Q: How can an antibody grip a surface where exposed hydrophobic side chains lie among acidic and basic ones? Covering the greasy parts risks stripping water from the charges too. The target is a PH domain-containing protein, or possibly one domain of it.

Target sequence: MENNLIYSDKLVDVDDKGIRLKKYYFPLGQAKFVKFQDIFKMEKRQATLTTGKWRIWGSGNLMTWFPLDWLRPKRDIIFFIQMATQSTRIGFTVENTKAFIEAVESKDIRIENS

Starting antibody Fv: VH: QVQLQESGPGLVKPSETLSLTCTVSGFSDNSYYIHWVRQAPGKGLEWLGVILSAGRTFYNTPFTSRLTISVDTSKNQFSLKLSSVTAADTAVYYCARSRYSYFDHWGQGTLVTVSS VL: EIVLTQSPDFQSVTPKEKVTITCRASQSVGNFLHWYQQKPDQSPKLLIKHATTLASGIPSRFSGSGSGTDFTLTINSLEAEDAATYYCQQRGDHSYTFGQGTKLEIK

Folding the sequences together gives this model.
């Protein structure tokens, strides 16, 4: 059933079918659900100015959209999803990187270092 | 049950276009991608390319100028076109379905011979 | 651009013996390394996924091990029907690559 969460925090949920990105759409913060079948590539990078460490919500360059995370500037790792269905990349952060990676990779989605 | 079946001409003349169809039956919520893979006689498996659920394609680098993969969603048919063929393109051609990283279903394959 | 190199290319083996086949990746693939069996005149069949997990219907004499760059496929008690070519495979960036294959024959 759809409520079998593999990972959950204040920013994201992961279940058997995909990743729910909480507080995604500006300005009301509605969630976006990303189905695993719509993920073309997933990677992680160190959080720096150029990767989006200071992007609290939204997009600065129209290439990558970030859901709301007030604590992103304090996080070490940013995750990126390249979608099969849209050109805009999603950048986001989570509260427990190790647990999140394990949950997603258990679904045959490899998170690559770049 | 997902099943894949390749079809098309078994003989193609040099310099012409090889054209194959993969018919997919059975729907699955876990189905992600349709691929073409070939195997020259006595040789190993060679990945050609993939078409994603939204129609986006990615090709193995040596084939980017000659290969087109497409889909007719109304018929659940996936097409391979390989232009300007030579004898080196003689192979068994498979269509296959993958999850993200591994192939979970394969067609039976179809031999295509490139010869005058 | 990850290259998978299998060893050996060919092995003639005695029934009931233990057989090992290796696959080395040029860069780490974590546990995202998969094995296929291809019998003569047949399509490939998924044997092991994610380095160690047997696919549905695969006999328990098959096992896989390894992570990162070095992987091993083991057949603990070879049967005559196991005469086949074995391939490792991974997905990198936008591309899927196979090892060159290991052919097993029965003595």

A: It has to balance nonpolar contact against polar pairing. Every structure and effect on binding discussed here is computed rather than measured. H: and L: mark the antibody's heavy and light chains, and unprefixed residues are the target's. Numbering runs sequentially along each chain, not by an antibody convention.

Q: What happens with H:p.Leu52Val and H:p.Arg99Glu?

A: H:Leu52 in CDR-H2 rests against Phe40 and Ala84, while H:Arg99 in CDR-H3 grazes Lys107 and Asp108. Predicted binding is unchanged, so the start remains the working design. Valine reaches only Ala84, and glutamate finds no lasting partner. Hydrogen bonds gained elsewhere may offset the losses.

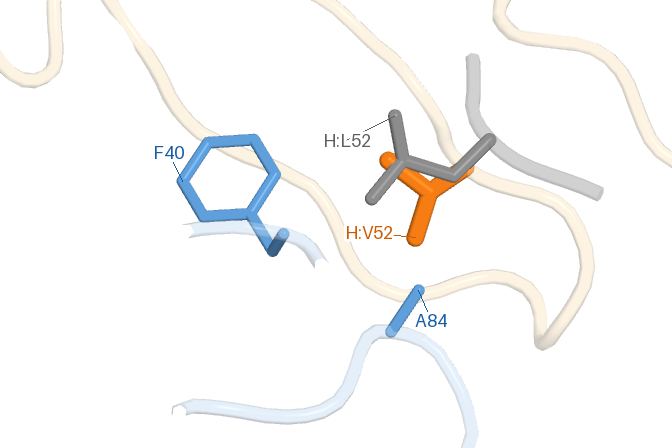
H:p.Leu52Val beside Phe40 and Ala84, with the old side chain gray, the new one orange and target residues blue. Dashes in these pictures mark polar contacts in a single prediction; the text follows the consensus of the predictions, so the two can differ.

Q: And H:p.Tyr100Val?

A: H:Tyr100 in CDR-H3 lies against Asp108, Ile109 and Arg110, and its backbone hydrogen-bonds to Asp108. The mutation is predicted to be damaging and is dropped. Its pose is too uncertain to interpret, so losing the broad ring is only a plausible cause.

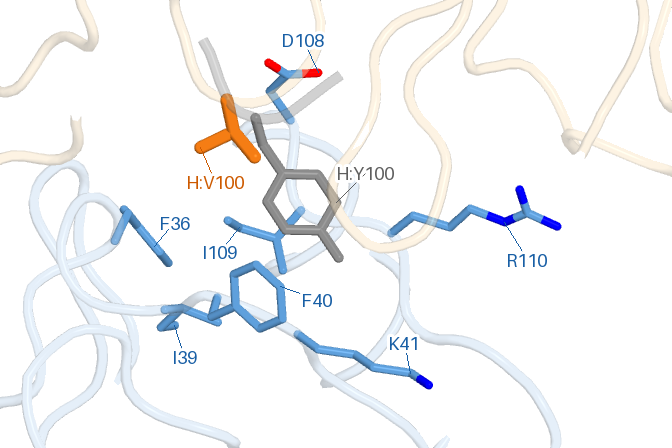
H:p.Tyr100Val amid Phe36, Ile39, Phe40, Lys41, Asp108, Ile109 and Arg110.

Q: What about H:p.Tyr33Phe?

A: H:Tyr33 in CDR-H1 hydrogen-bonds to the Ile39 backbone. The mutant is predicted to bind more tightly and becomes the working design. Phenylalanine settles against Phe40, as does H:Tyr100, while H:Ser31 bonds to Asp38 and the H:Ala54 backbone to that of Ala84. Burying the hydroxyl probably costs more than its hydrogen bond repays.

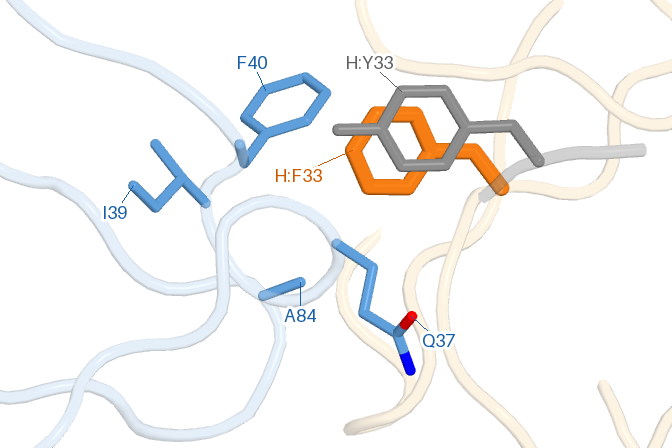
H:p.Tyr33Phe with Gln37, Ile39, Phe40 and Ala84.

Q: How does H:p.Arg56Ile fare?

A: H:Arg56 in CDR-H2 only brushes Gln82. The mutation is predicted to be tolerated, without a gain, and is not kept. Isoleucine meets Ser87 and neighbouring residues add contacts, but H:Tyr100 loses Lys41 and Asp108, perhaps an even trade.

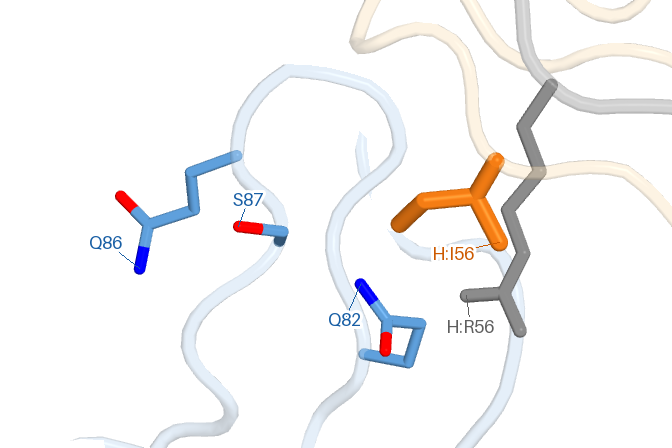
H:p.Arg56Ile near Gln82, Gln86 and Ser87.

Q: What of L:p.Val29Ile, L:p.Asn31Lys, L:p.Phe32Trp and L:p.Asp93Gly together?

A: In CDR-L1, the L:Val29 backbone bonds to Arg110, L:Asn31 has no stable partner, and L:Phe32 covers Asp108, Ile109 and Arg110. In CDR-L3, L:Asp93 forms a salt bridge with Lys41. The modelled interaction gets stronger, making this the working design.

Lysine pairs with Asp108, and tryptophan extends to Glu105. Isoleucine merely skims Arg110, while glycine exchanges the salt bridge for a backbone hydrogen bond to Glu112. The larger ring and new charge pair could both help, but this design cannot apportion credit.

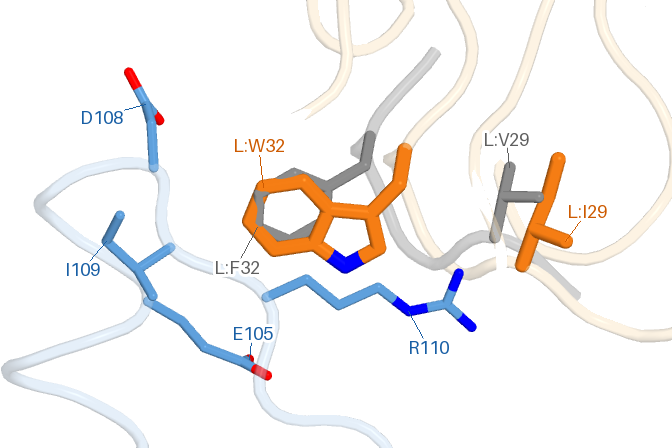
L:p.Phe32Trp and L:p.Val29Ile with Glu105, Asp108, Ile109 and Arg110.

Q: Suppose H:p.Phe33Tyr and L:p.Ile29Val restore those starting residues?

A: H:Phe33 touches Phe40 and Ala84, and L:Ile29 has only slight contact with Arg110. Predicted binding is reduced, and neither is kept. Valine stays just as marginal, whereas tyrosine returns to the Ile39 backbone and H:Val50 loses Phe40. Given the earlier single mutation, the hydroxyl is the likelier cause.

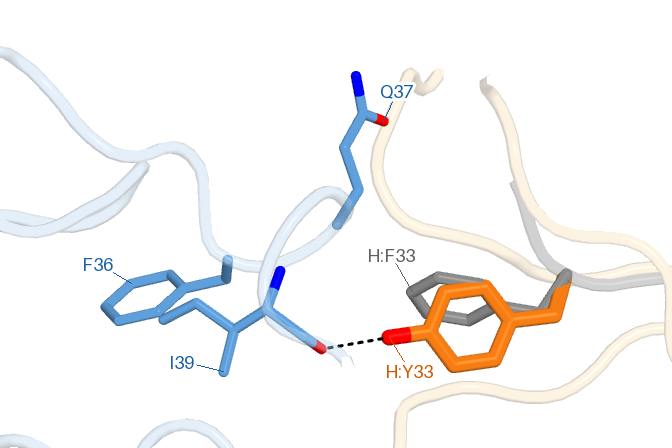
H:p.Phe33Tyr near Phe36, Gln37 and Ile39, with the old binder laid onto the new pose.

Q: And L:p.Trp32Phe alone?

A: L:Trp32 spans Glu105, Asp108, Ile109 and Arg110. This design is predicted to bind more weakly, so tryptophan stays. Phenylalanine holds the other contacts but misses Glu105. This isolates a contribution from tryptophan, probably through its broader surface.

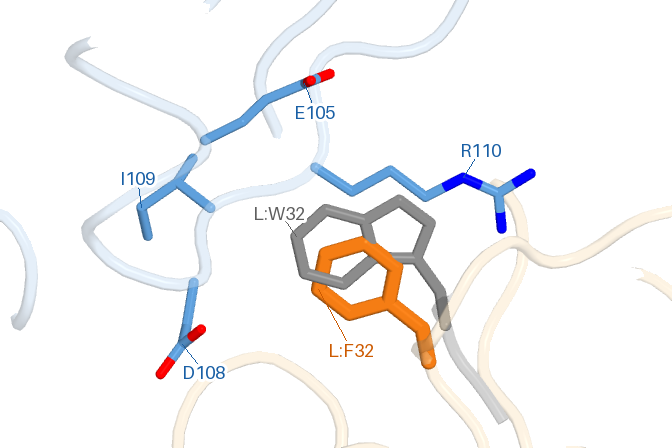
L:p.Trp32Phe against Glu105, Asp108, Ile109 and Arg110.

Q: What if L:p.Trp32Phe comes with H:p.Asp29Leu, L:p.Thr52Ser and L:p.Gly92Ser?

A: L:Trp32 covers that same patch, H:Asp29 in CDR-H1 grazes Gln37, L:Thr52 in CDR-L2 makes no persistent contact, and L:Gly92 in CDR-L3 brushes Glu112. The modelled interaction gets weaker, and the working design stands.

H:Leu29 and L:Ser52 have no stable partners, L:Ser92 skims Arg110 and Glu112, and H:Ser31 loses Asp38. Phenylalanine does reach Glu105 here, so ring area may matter more than that particular contact, although the accompanying mutations cloud the comparison.

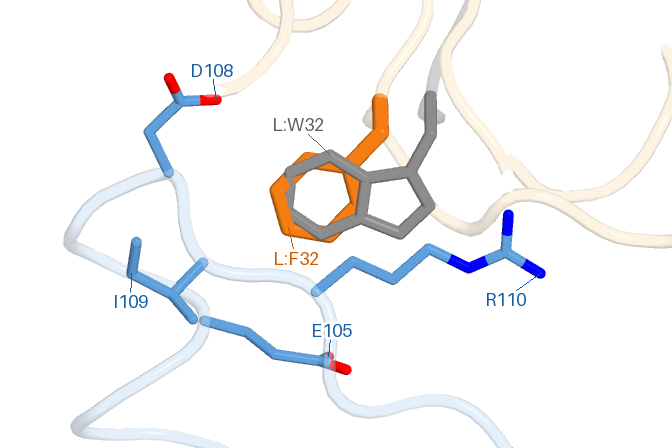
L:p.Trp32Phe in this combination, with Glu105, Asp108, Ile109 and Arg110.

Q: How about H:p.Phe33Tyr with L:p.His50Leu?

A: H:Phe33 sits against Phe40 and Ala84, and L:His50 in CDR-L2 against Asp108. Predicted binding is greatly reduced, and the pair is discarded. Tyrosine retains the ring's contacts and bonds to the Ile39 and Phe40 backbone, but H:Val50 loses Phe40 and H:Tyr100 loses Ile39. Leucine hardly reaches Asp108. Removing a polar neighbour of that acid may compound the hydroxyl's cost.

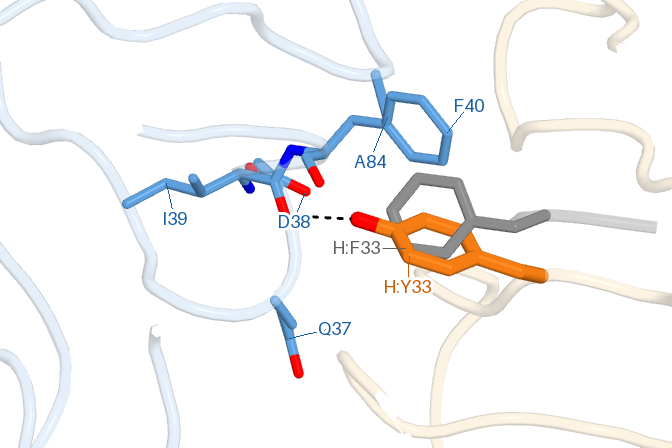
H:p.Phe33Tyr with Gln37, Asp38, Ile39, Phe40 and Ala84.

Q: What does L:p.Gly92Ser do by itself?

A: L:Gly92 lightly touches Glu112. Predicted binding is unchanged, as is the working design. Serine makes only glancing contact with Arg110 and Glu112, apparently fitting without adding much.

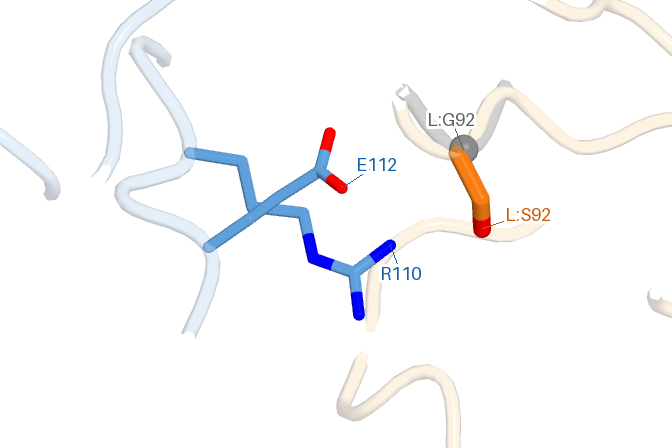
L:p.Gly92Ser beside Arg110 and Glu112.

Q: And H:p.Phe58Thr?

A: H:Phe58 in CDR-H2 leans on Phe40. The mutation is predicted to be damaging and is set aside. Threonine scarcely reaches Phe40, and H:Ser31 loses its bonds to Gln37 and Asp38. A short polar side chain probably covers the target's ring poorly.

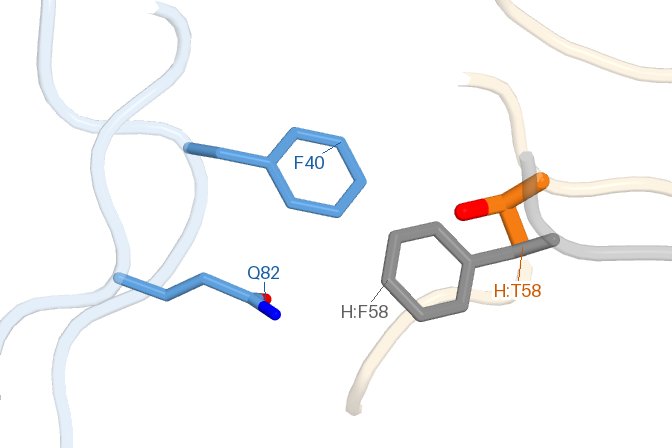
H:p.Phe58Thr near Phe40 and Gln82.

Q: What comes of pairing L:p.Gly92Ser with L:p.His94Asn?

A: L:Gly92 grazes Glu112, while L:His94, also in CDR-L3, contacts Phe40 and hydrogen-bonds to Gln82. Predicted binding is improved, and both mutations enter the working design. Serine now hydrogen-bonds to Glu112, and asparagine to Lys41. Since serine alone is neutral, asparagine seems to make the difference, either directly or by helping serine engage.

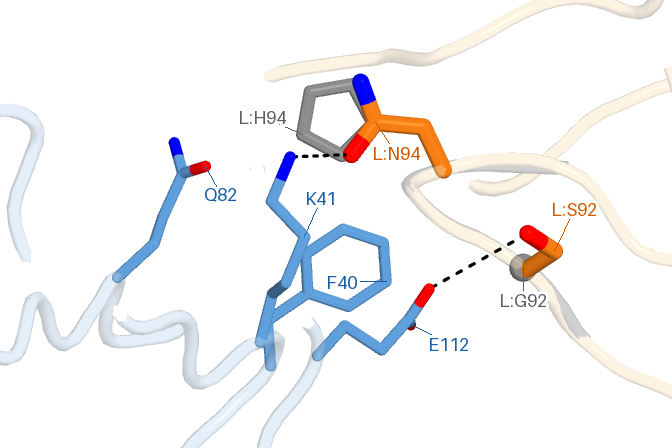
L:p.His94Asn and L:p.Gly92Ser with Phe40, Lys41, Gln82 and Glu112.

Q: How do H:p.Phe58Leu and H:p.Tyr100Phe fare?

A: H:Phe58 touches Phe40. H:Tyr100 now nestles among Ile39, Phe40, Lys41, Ile109 and Arg110, bonding to the backbones of Met42 and Arg110. This design is predicted to bind far more weakly and is dropped.

Leucine still meets Phe40, but H:Phe100 lacks those hydrogen bonds and loses Ile39 and Phe40. The hydroxyl plausibly anchors the ring, though losing the aromatic side chain of H:Phe58 may also contribute.

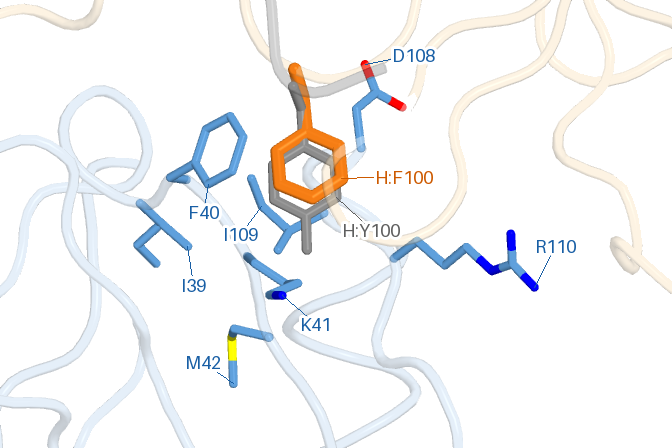
H:p.Tyr100Phe amid Ile39, Phe40, Lys41, Met42, Asp108, Ile109 and Arg110.

Q: What about H:p.Asp29Lys with H:p.Phe33Glu?

A: H:Asp29 now hydrogen-bonds to Gln37, and H:Phe33 contacts Ile39, Phe40 and Ala84. The modelled interaction gets weaker, so neither carries forward. Lysine has no lasting partner, glutamate retains only Phe40, and H:Ser31 loses Asp38. A carboxylate probably suits this nonpolar patch poorly, but the two effects are not separated.

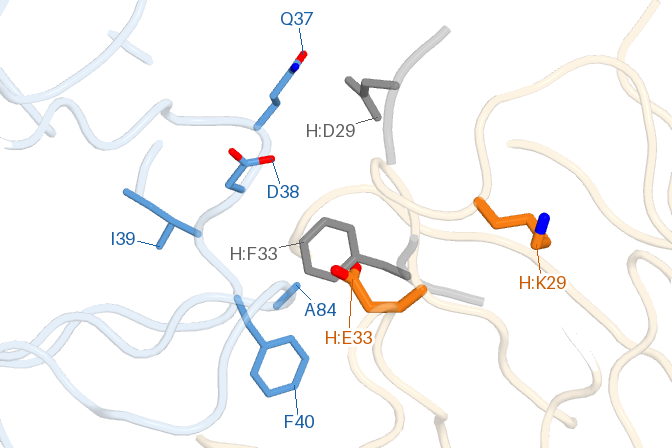
H:p.Phe33Glu and H:p.Asp29Lys with Gln37, Asp38, Ile39, Phe40 and Ala84.

Q: And L:p.Trp32Tyr with L:p.Gly93Asp?

A: L:Trp32 lies across Glu105, Asp108, Ile109 and Arg110, and the L:Gly93 backbone bonds to Glu112. Predicted binding is reduced, leaving the working design in place. Tyrosine touches only Arg110. Aspartate keeps the backbone bond and regains the Lys41 salt bridge, but sits near Glu43. Lost coverage and repulsion between the acids may outweigh that bridge.

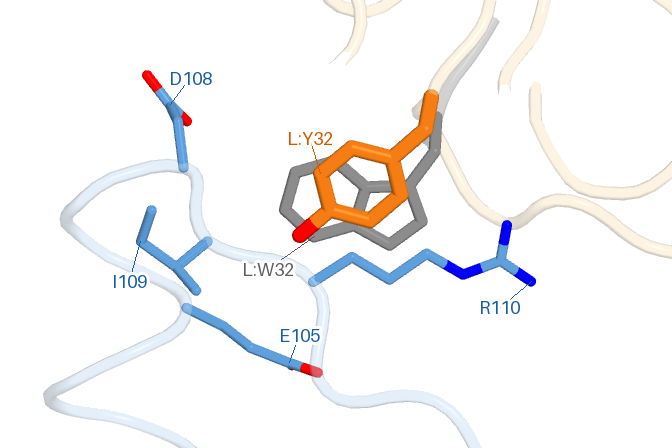
L:p.Trp32Tyr beside Glu105, Asp108, Ile109 and Arg110.

Q: Which design comes out best overall?

A: The one carrying H:p.Tyr33Phe, L:p.Val29Ile, L:p.Asn31Lys, L:p.Phe32Trp, L:p.Gly92Ser, L:p.Asp93Gly and L:p.His94Asn. It is predicted to bind far more tightly than the start, with a confidently modelled interface.

Its sequence: VH: QVQLQESGPGLVKPSETLSLTCTVSGFSDNSYFIHWVRQAPGKGLEWLGVILSAGRTFYNTPFTSRLTISVDTSKNQFSLKLSSVTAADTAVYYCARSRYSYFDHWGQGTLVTVSS VL: EIVLTQSPDFQSVTPKEKVTITCRASQSIGKWLHWYQQKPDQSPKLLIKHATTLASGIPSRFSGSGSGTDFTLTINSLEAEDAATYYCQQRSGNSYTFGQGTKLEIK

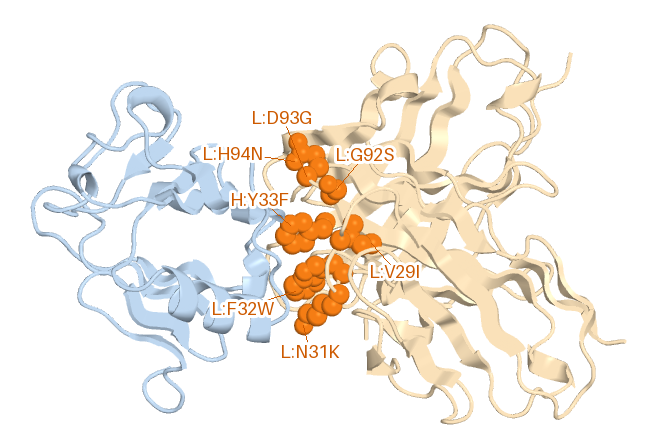
The whole final complex, with the target pale blue, the binder pale orange and side chains that differ from the start as orange spheres.

Q: So what does this target want from a binder?

A: The predictions favor nonpolar cover around Phe40 and Ala84, supplied by the rings of H:Phe33 and H:Phe58 alongside H:Val50 and H:Leu52. They also favor H:Tyr100, whose hydroxyl can reach the target's backbone, and the broad ring of L:Trp32 over Glu105, Asp108, Ile109 and Arg110.

Around those rings, the favored design gives the target's charges polar partners: L:Lys31 and L:His50 for Asp108, L:Ser92 and the L:Gly93 backbone for Glu112, and L:Asn94 for Lys41. Support for these comes from combined mutations, so their individual worth is less certain.

The predictions argue against shrinking the key aromatic side chains or replacing H:Phe33 with tyrosine. More tentatively, they disfavor a charge in that position, removing the H:Tyr100 hydroxyl, and placing an acid near Glu43. An added hydrogen bond or salt bridge seems a poor bargain when it comes at the expense of the nonpolar fit.